Fitting an antibody to a DUF4258 protein

The surface this antibody covers is rich in lysine and arginine, spread across helices, strands and loops with a few nonpolar side chains among them. It belongs to a DUF4258 domain-containing protein from a Candidatus Woesearchaeota archaeon, and the sequence may represent just one domain. All structures and outcomes here come from computer prediction, with no binding measured.

Target: MMGGIYTTRPIKEIGSKAFRRLLKGREIAVSSHALDHIERKERKIFKEEELIRIAGKDNPRKCHLQENGRYSAYYRKPGGYTKIVIELENDNAVIVSFMNVIELPKIR

Starting antibody Fv: VH: QVQLLQGGAGLLKPSETLSLTCAVYGGLFSRYIWSWIRQPPGKGLEWIGEIMDEDTTNYNPSLESRISISVDTSKNQVFLRVRFVTAADTAVYFCSGEYEDPSSYDDTDIWGQGTMVTVSS VL: DIVMTQSPLSLPVTPGEPASISCRSSQSMLSYGIPELLVWYLQKPGQAPHLLIYLASSRASGVPGRFSGSGSGTDFTLKISRVEVEDVGVYYCMQEDARPYTFGQGTKLEIK

Backbone model:
């Protein structure tokens, strides 16, 4: 047994269509921790409403289920991708982290 | 409303290249996942592949060496090419588009009318 | 590839009676706590397929309540509580668990 701590390691690729279906009927929000990170870092790349729009309206180009039960989704943008990590809770889809990356992960 | 109009060759000889077009009218072309699915006469359905943009495609491995799926976003068109066809490629070919909006109740699963392709023996 | 096996392949039904269609996958789709990525399509005569059920049990927009999907792991079922004449066609299950996505052979539902 893996010691009871679940990691961010991707364990299964989820098709973009299937991921969008998993989001259906859920309200999309950004966690308070992720919001604090935005303001503390003075990031100009993303605003709360823009992250919600991306997760709600765009199709990810690649999506994985992580060992911790969260989903990492990669959305196209100029010069690379925005990686958004989403946790599904009851009637919500919560954005718990995000970052810009240049390339899609080479996993699967 | 989004509508799909299919076009392309109907009768081919073995070893030729099948080229099909799916023209998309109405809606936000870049928000859809475009797929090709085929159905041999009197038989079931086979997933050929999908495309989200010119850098993001996924193909059925059984066909991968012979196919390409591409888009022309300036013309809102999706293309399928199948090289070196044989009689086994005879089928009705469908293009389909899917866009799910989690905040919307509306269904966004759309299919073209299908194009019958016959490969002679 | 995941092989999807449907039964029966032919299903004659009297209008007003229930119908049940089975779909079995060659490997389990229940893993890691995510919902089963199984869909059902109906292809009416002379038409392209259209989506009925996704995530094994969720009805697509506009699909009548008499259609329901269930199952987990390797065994899935589509039920029609009261068949109507407009339900005639070929029903396909399809797995979206792993590429390539694959369909069952189809079940032709027809009126007796």
């Amino acid at each position: 047994m893996m010691g009871g701590i679940y990691t961010t390691r991707p364990i299964k690729e989820i098709g973009s269509k299937a991921f969008r279906r998993l989001l259906k009927g859920r309200e999309i929000a950004v966690s308070s921790h992720a919001l604090d990170h935005i303001e503390r870092k003075e990031r100009k790349i993303f605003k709360e409403e823009e992250l919600i729009r991306i997760a709600g309206k765009d199709n990810p180009r690649k999506c994985h289920l992580q060992e911790n039960g969260r989903y990492s989704a990669y959305y196209r943008k100029p010069g690379g991708y925005t990686k958004i990590v989403i946790e599904l809770e009851n009637d919500n889809a919560v954005i718990v982290s995000f970052m810009n990356v240049i390339e899609l992960p080479k996993i699967r | 409303q989004v509508q799909l109009l299919q076009g392309g060759a109907g009768l081919l000889k073995p070893s030729e290249t099948l080229s099909l077009t799916c023209a998309v009218y109405g809606g936000l072309f870049s928000r859809y996942i475009w797929s090709w699915i085929r159905q041999p006469p009197g038989k079931g359905l086979e997933w050929i592949g999908e495309i989200m943009d010119e850098d993001t495609t996924n193909y059925n491995p059984s066909l991968e060496s012979r196919i390409s799926i591409s888009v022309d976003t300036s013309k809102n068109q999706v293309f399928l090419r199948v090289r070196f066809v044989t009689a086994a490629d005879t089928a009705v070919y469908f293009c389909s588009g899917e866009y799910e909006d989690p905040s919307s109740y509306d269904d966004t699963d759309i299919w073209g009318q299908g194009t019958m392709v016959t490969v002679s023996s | 590839d995941i092989v999807m096996t449907q039964s029966p392949l032919s299903l004659p039904v009297t209008p007003g009676e229930p119908a049940s269609i089975s779909c079995r996958s060659s490997q389990s789709m229940l893993s890691y706590g995510i919902p089963e990525l199984l869909v059902w399509y109906l292809q009416k005569p002379g038409q392209a397929p259209h989506l009925l059920i996704y995530l094994a049990s969720s009805r697509a927009s506009g699909v009548p309540g008499r259609f329901s999907g269930s199952g987990s792991g390797t065994d899935f079922t589509l039920k029609i509580s009261r068949v109507e004449v407009e339900d005639v066609g070929v029903y396909y299950c399809m797995q979206e668990d792993a590429r390539p996505y694959t369909f069952g052979q189809g079940t032709k539902l027809e009126i007796k």

H: and L: mark the antibody's heavy and light chains, each numbered sequentially; unprefixed residues belong to the target. Each trial modifies the best design so far, the incumbent, and is compared with it.

1. Q: In CDR-L3, L:Tyr101 just grazes Gly15. What does L:Y101K do? A: Predicted affinity falls, and the starting design stays. The lysine finds no lasting contact, and its positive charge may be unwelcome near such a basic surface.

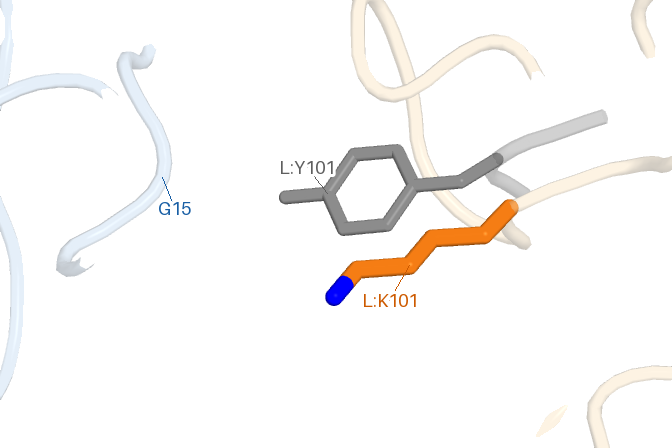
L:Y101K beside Gly15, with the old side chain gray, the new one orange and target residues blue. Dashes in these pictures mark polar contacts in a single prediction; the description keeps to bonds found in a majority of the models.

2. Q: The framework residue L:Tyr54 rests against Arg21 and Lys24. What happens when L:Y54G removes its ring? A: Predicted affinity hardly moves, so the tyrosine is retained. Glycine loses both contacts, while H:Ser35 gains a hydrogen bond to Lys17 and L:Ser31 meets Lys12. Either these compensate or the ring contributes little.

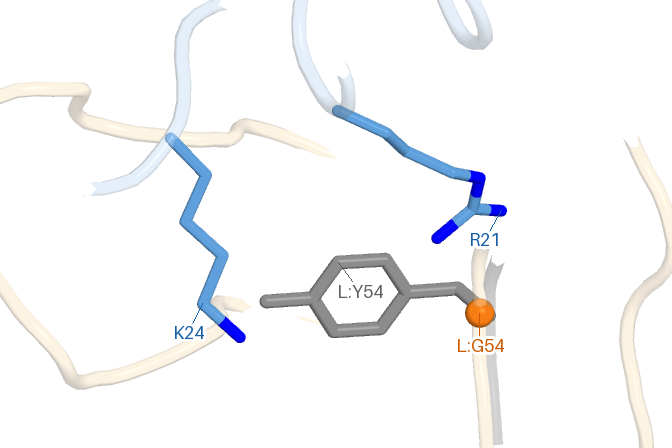
L:Y54G with Arg21 and Lys24.

3. Q: H:Tyr99 in CDR-H3 brushes Lys57, and L:Glu96 in CDR-L3 forms salt bridges with Lys17 and Arg21. How does H:Y99Q/L:E96V fare? A: The pair is inferior by the score and is dropped. Neither new residue holds a contact, and H:Pro102 loses its backbone hydrogen bond to Gly25, although H:Asp109 picks up Arg21. Losing the glutamate's two bridges is a plausible cause, but the replacements are not tested separately.

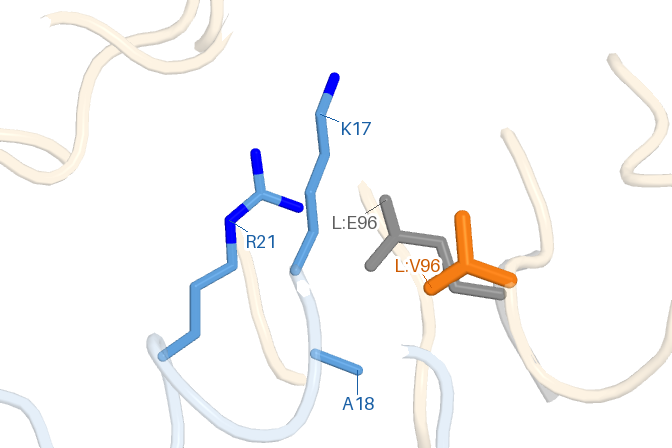
L:E96V with Lys17, Ala18 and Arg21.

4. Q: H:Arg31 in CDR-H1 lies against Lys57 and hydrogen-bonds through its backbone to Asn59. Does H:R31K matter? A: The score is essentially level, and the incumbent stands. Lysine keeps the backbone bond and pairs with Asp58, while H:Asp53 loses its packing against Arg61. The gain and loss may cancel.

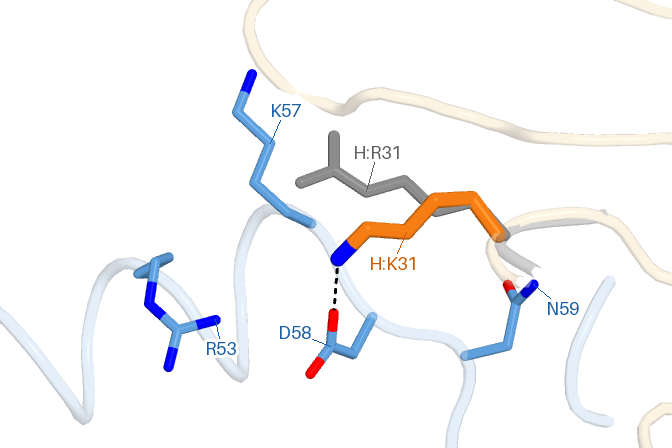
H:R31K with Arg53, Lys57, Asp58 and Asn59.

5. Q: H:Met52 in CDR-H2 contacts Ser16 and Arg61. H:Pro102 in CDR-H3 sits against Leu23 and Gly56 and shares a backbone hydrogen bond with Gly25. What comes of H:M52Q/H:P102S? A: Predicted affinity holds steady, and neither is adopted. Glutamine hydrogen-bonds to Ser16, Arg61 and the Pro60 backbone, whereas serine only skims Gly25, Arg26 and Gly56. New polar bonds at one site may offset a looser fit at the other.

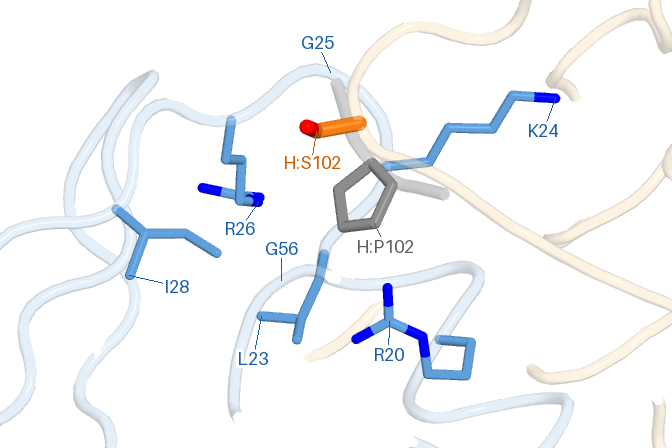
H:P102S with nearby residues including Leu23, Gly25, Arg26 and Gly56.

6. Q: H:Asp109 in CDR-H3 has no stable contact with the target. What does lengthening it with H:D109E do? A: Predicted affinity rises, making this the new incumbent. The glutamate forms a salt bridge with Arg21, while H:Glu98 gives up its own. The extra methylene probably brings the same negative charge within better reach of the arginine.

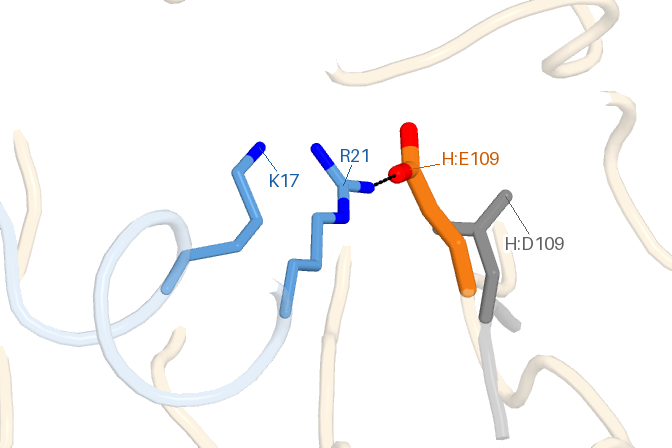
H:D109E with Lys17 and Arg21.

7. Q: H:Met52 contacts Ser16 and Arg61, while L:Ser31 in CDR-L1 has no steady partner. How does H:M52I/L:S31Y compare? A: It is superior by the score, and both replacements carry forward. Isoleucine keeps the Arg61 contact, and tyrosine settles against Lys12. H:Glu98 regains Arg21, L:Ile34 shifts from Leu22 to Tyr71, L:Tyr32 leaves Ile11 and Leu65, and H:Arg31 sits near the like-charged Lys57. An aromatic ring suits a lysine's long hydrocarbon stem, which may help, though neither replacement can be credited alone.

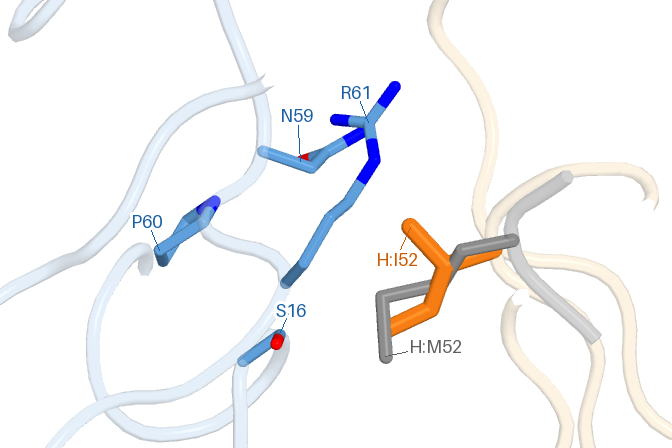
H:M52I with Ser16, Asn59, Pro60 and Arg61.

8. Q: H:Tyr105 in CDR-H3 lightly touches Lys24, and L:Glu96 bridges Lys17 and Arg21. What follows from H:Y105N/L:E96R? A: Predicted affinity falls sharply, and the pair is discarded. The complex cannot be modelled with confidence, so no new contacts can be described. Arginine facing two positive side chains would be expected to repel them, but the lost tyrosine may matter too.

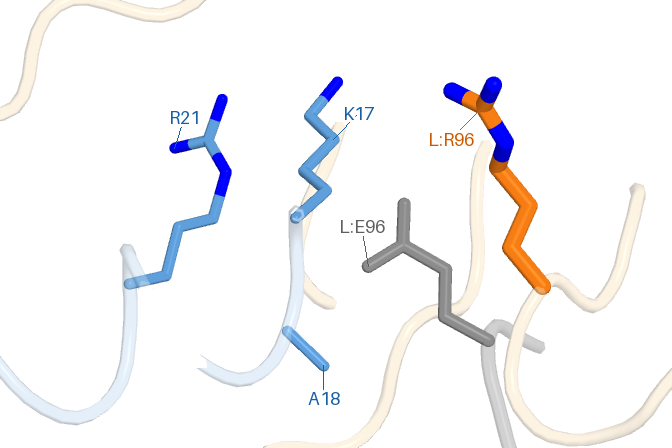
L:E96R with Lys17, Ala18 and Arg21.

9. Q: H:Ile52 leans on Arg61, and L:Leu37 in CDR-L1 covers Ala18. What is the effect of H:I52L/L:L37A? A: The result is far inferior by the score, leaving the incumbent in place. Leucine still meets Arg61, but alanine scarcely reaches Ala18. A gap over this small nonpolar residue seems the likelier cause, although the changed branching at H:52 could contribute.

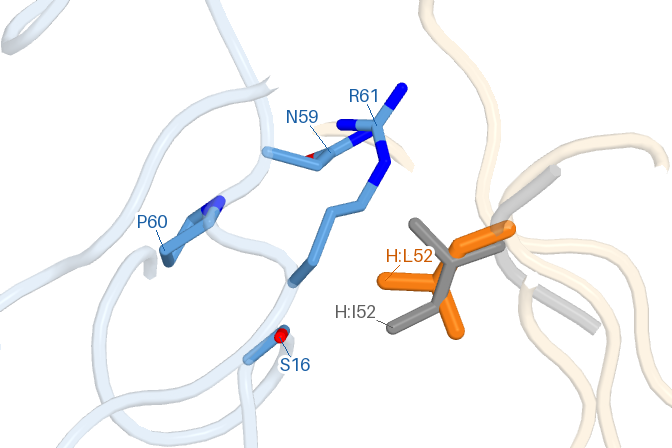
H:I52L with Ser16, Asn59, Pro60 and Arg61.

10. Q: H:Thr56 in CDR-H2 rests on Arg61, and L:Leu55 in CDR-L2 lies against Arg21 and Leu22. Where does H:T56S/L:L55K lead? A: To a steep fall in predicted affinity, so neither is kept. Serine holds on to Arg61 and adds hydrogen bonds to it and Arg76, while lysine retains only Leu22. Swapping a nonpolar contact for a positive charge near Arg21 may outweigh those bonds, though the two effects are not separated.

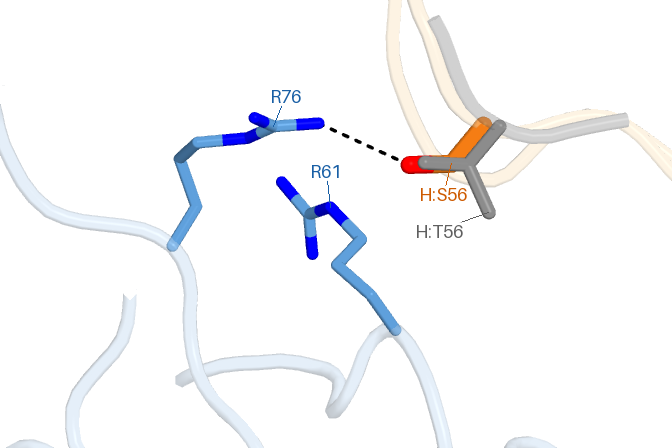
H:T56S with Arg61 and Arg76.

11. Q: H:Ser104 in CDR-H3 hydrogen-bonds through its backbone to Lys24. What about H:S104E? A: There is no clear change in the score, and serine stays. The glutamate finds no steady partner, and H:Glu98 loses its bridge to Lys17. Extra negative charge apparently offers little unless it reaches a basic residue.

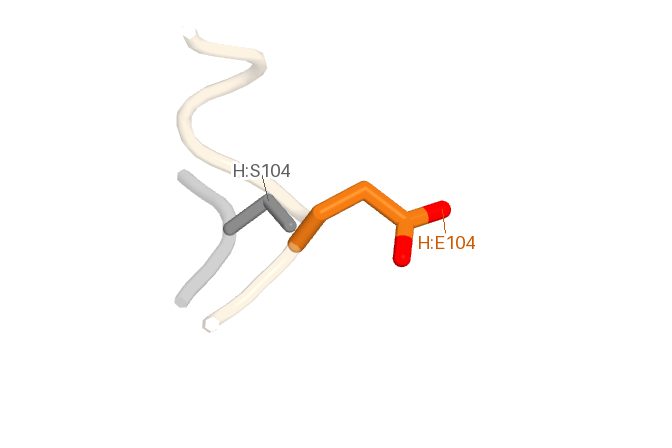
H:S104E, with no target residue close enough to draw.

12. Q: Its neighbor H:Ser103 grazes Lys57. Does the added methyl group of H:S103T register? A: Predicted affinity is about the same, and the incumbent remains. Threonine's contact with Lys57 is just as marginal, probably leaving the methyl little to do. H:Glu98 again lets go of Lys17.

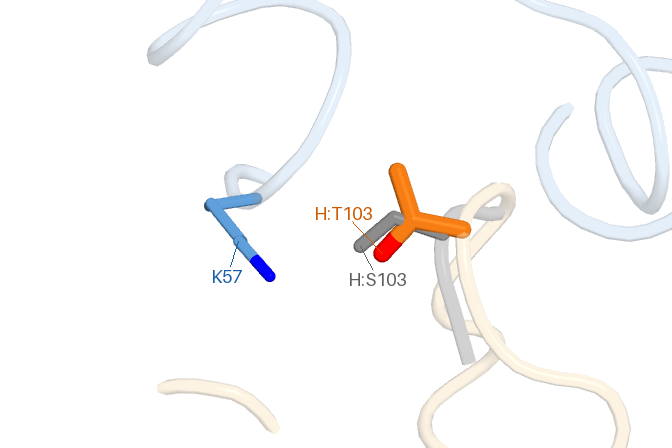
H:S103T with Lys57.

13. Q: H:Tyr32 in CDR-H1 brushes Asn59, and H:Asp107 in CDR-H3 forms a salt bridge with Lys24. How does H:Y32M/H:D107L turn out? A: Predicted affinity rises, and both replacements join the incumbent. Methionine still only brushes Asn59, while leucine nestles against Arg20, Arg21 and Lys24. H:Glu100 gains bridges to Arg20 and Lys57, and H:Ile52 reaches Ser16, as the bridges from H:Glu98 to Lys17 and H:Asp101 to Lys57 disappear. Covering the stems of basic side chains may be worth more than the old bridge, though the methionine's share is unknown.

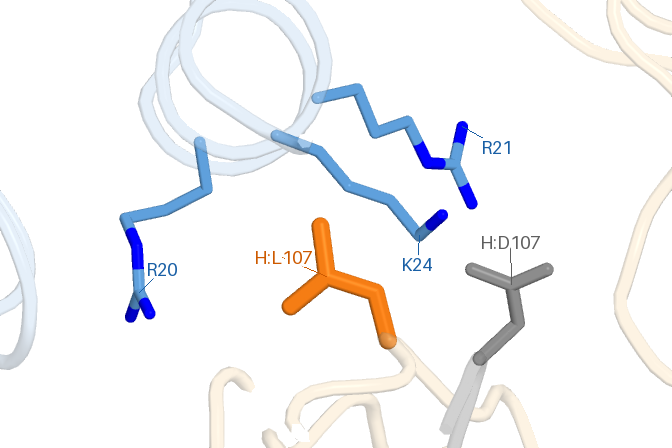
H:D107L with Arg20, Arg21 and Lys24.

14. Q: L:Gly33 in CDR-L1 makes only glancing contact with Tyr71. What does L:G33L change? A: The score is practically unchanged, so glycine is retained. Leucine engages Tyr71 no more closely, suggesting that its bulk lies mostly outside the interface.

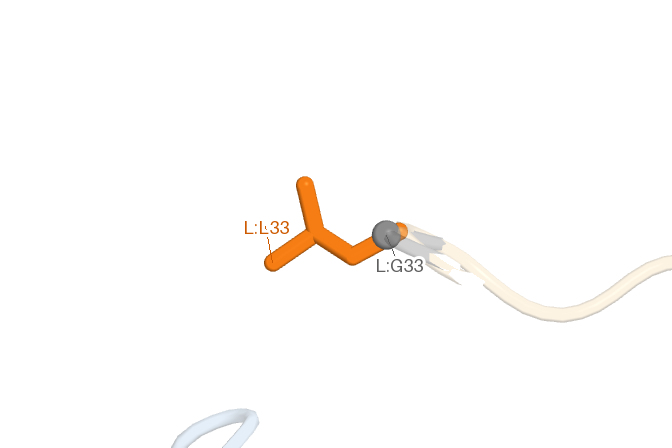
L:G33L, with no target residue near enough to show.

15. Q: H:Ile33 in CDR-H1 fits against Ser16, Lys17 and Asn59. What does H:I33P do there? A: This variant is inferior by the score and is set aside. Proline keeps only Asn59, and H:Leu107 slips off Arg21 and Lys24, although H:Thr56 gains a hydrogen bond to Arg61. The compact ring probably cannot fill the space that isoleucine occupies.

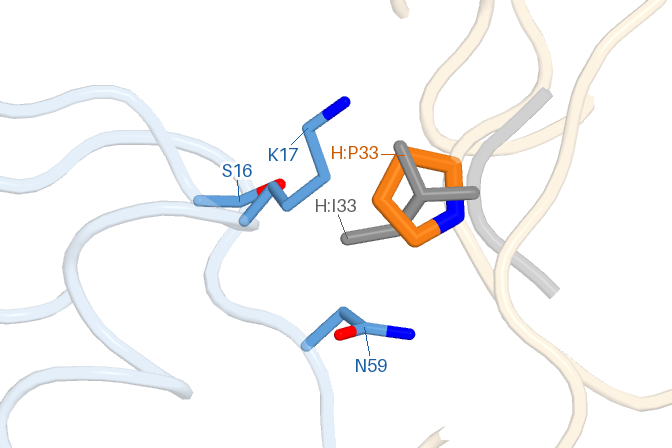
H:I33P with Ser16, Lys17 and Asn59.

The best design overall comes from trial 13 and carries H:Y32M/H:M52I/H:D107L/H:D109E/L:S31Y. It is far superior to the start by the score, and its interface is predicted with confidence.

Final design: VH: QVQLLQGGAGLLKPSETLSLTCAVYGGLFSRMIWSWIRQPPGKGLEWIGEIIDEDTTNYNPSLESRISISVDTSKNQVFLRVRFVTAADTAVYFCSGEYEDPSSYDLTEIWGQGTMVTVSS VL: DIVMTQSPLSLPVTPGEPASISCRSSQSMLYYGIPELLVWYLQKPGQAPHLLIYLASSRASGVPGRFSGSGSGTDFTLKISRVEVEDVGVYYCMQEDARPYTFGQGTKLEIK

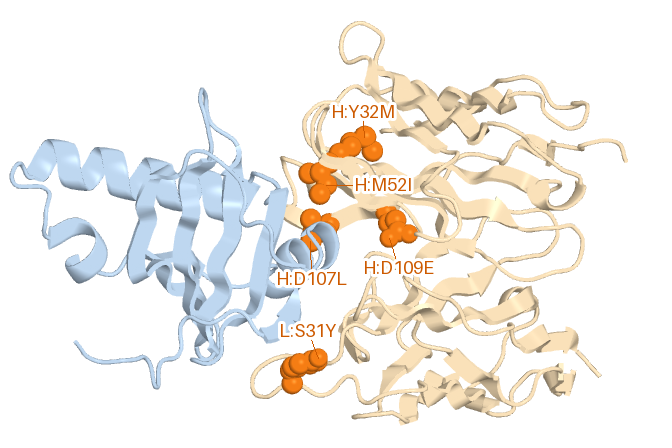
The whole final complex, with the target pale blue, the binder pale orange and side chains that differ from the start as orange spheres.

So what does this target want? The predictions favor acidic side chains that reach its positive charges. L:Glu96 and H:Glu109 both bridge Lys17 and Arg21, with H:Glu98 also holding Arg21. Around them, H:Glu100 pairs with Arg20 and Lys57, H:Asp53 with Arg61, and L:Asp97 with Lys12, while L:Arg99 meets the acidic Glu13.

They also favor substantial nonpolar or aromatic side chains between those bridges: H:Ile33 at Ser16 and Lys17, L:Leu37 over Ala18, L:Leu55 at Arg21 and Leu22, H:Leu107 along Arg20, Arg21 and Lys24, H:Ile52 at Arg61, and L:Tyr31 at Lys12. Of these, only H:Ile33 is tested by a lone replacement.

The predictions argue against new positive charges at L:55, L:96 and L:101, removing the acid at L:96, and smaller side chains at H:33 and L:37, though the evidence for L:37, L:55 and L:96 comes from paired replacements. Added bulk or charge that never engages the target brings no predicted gain.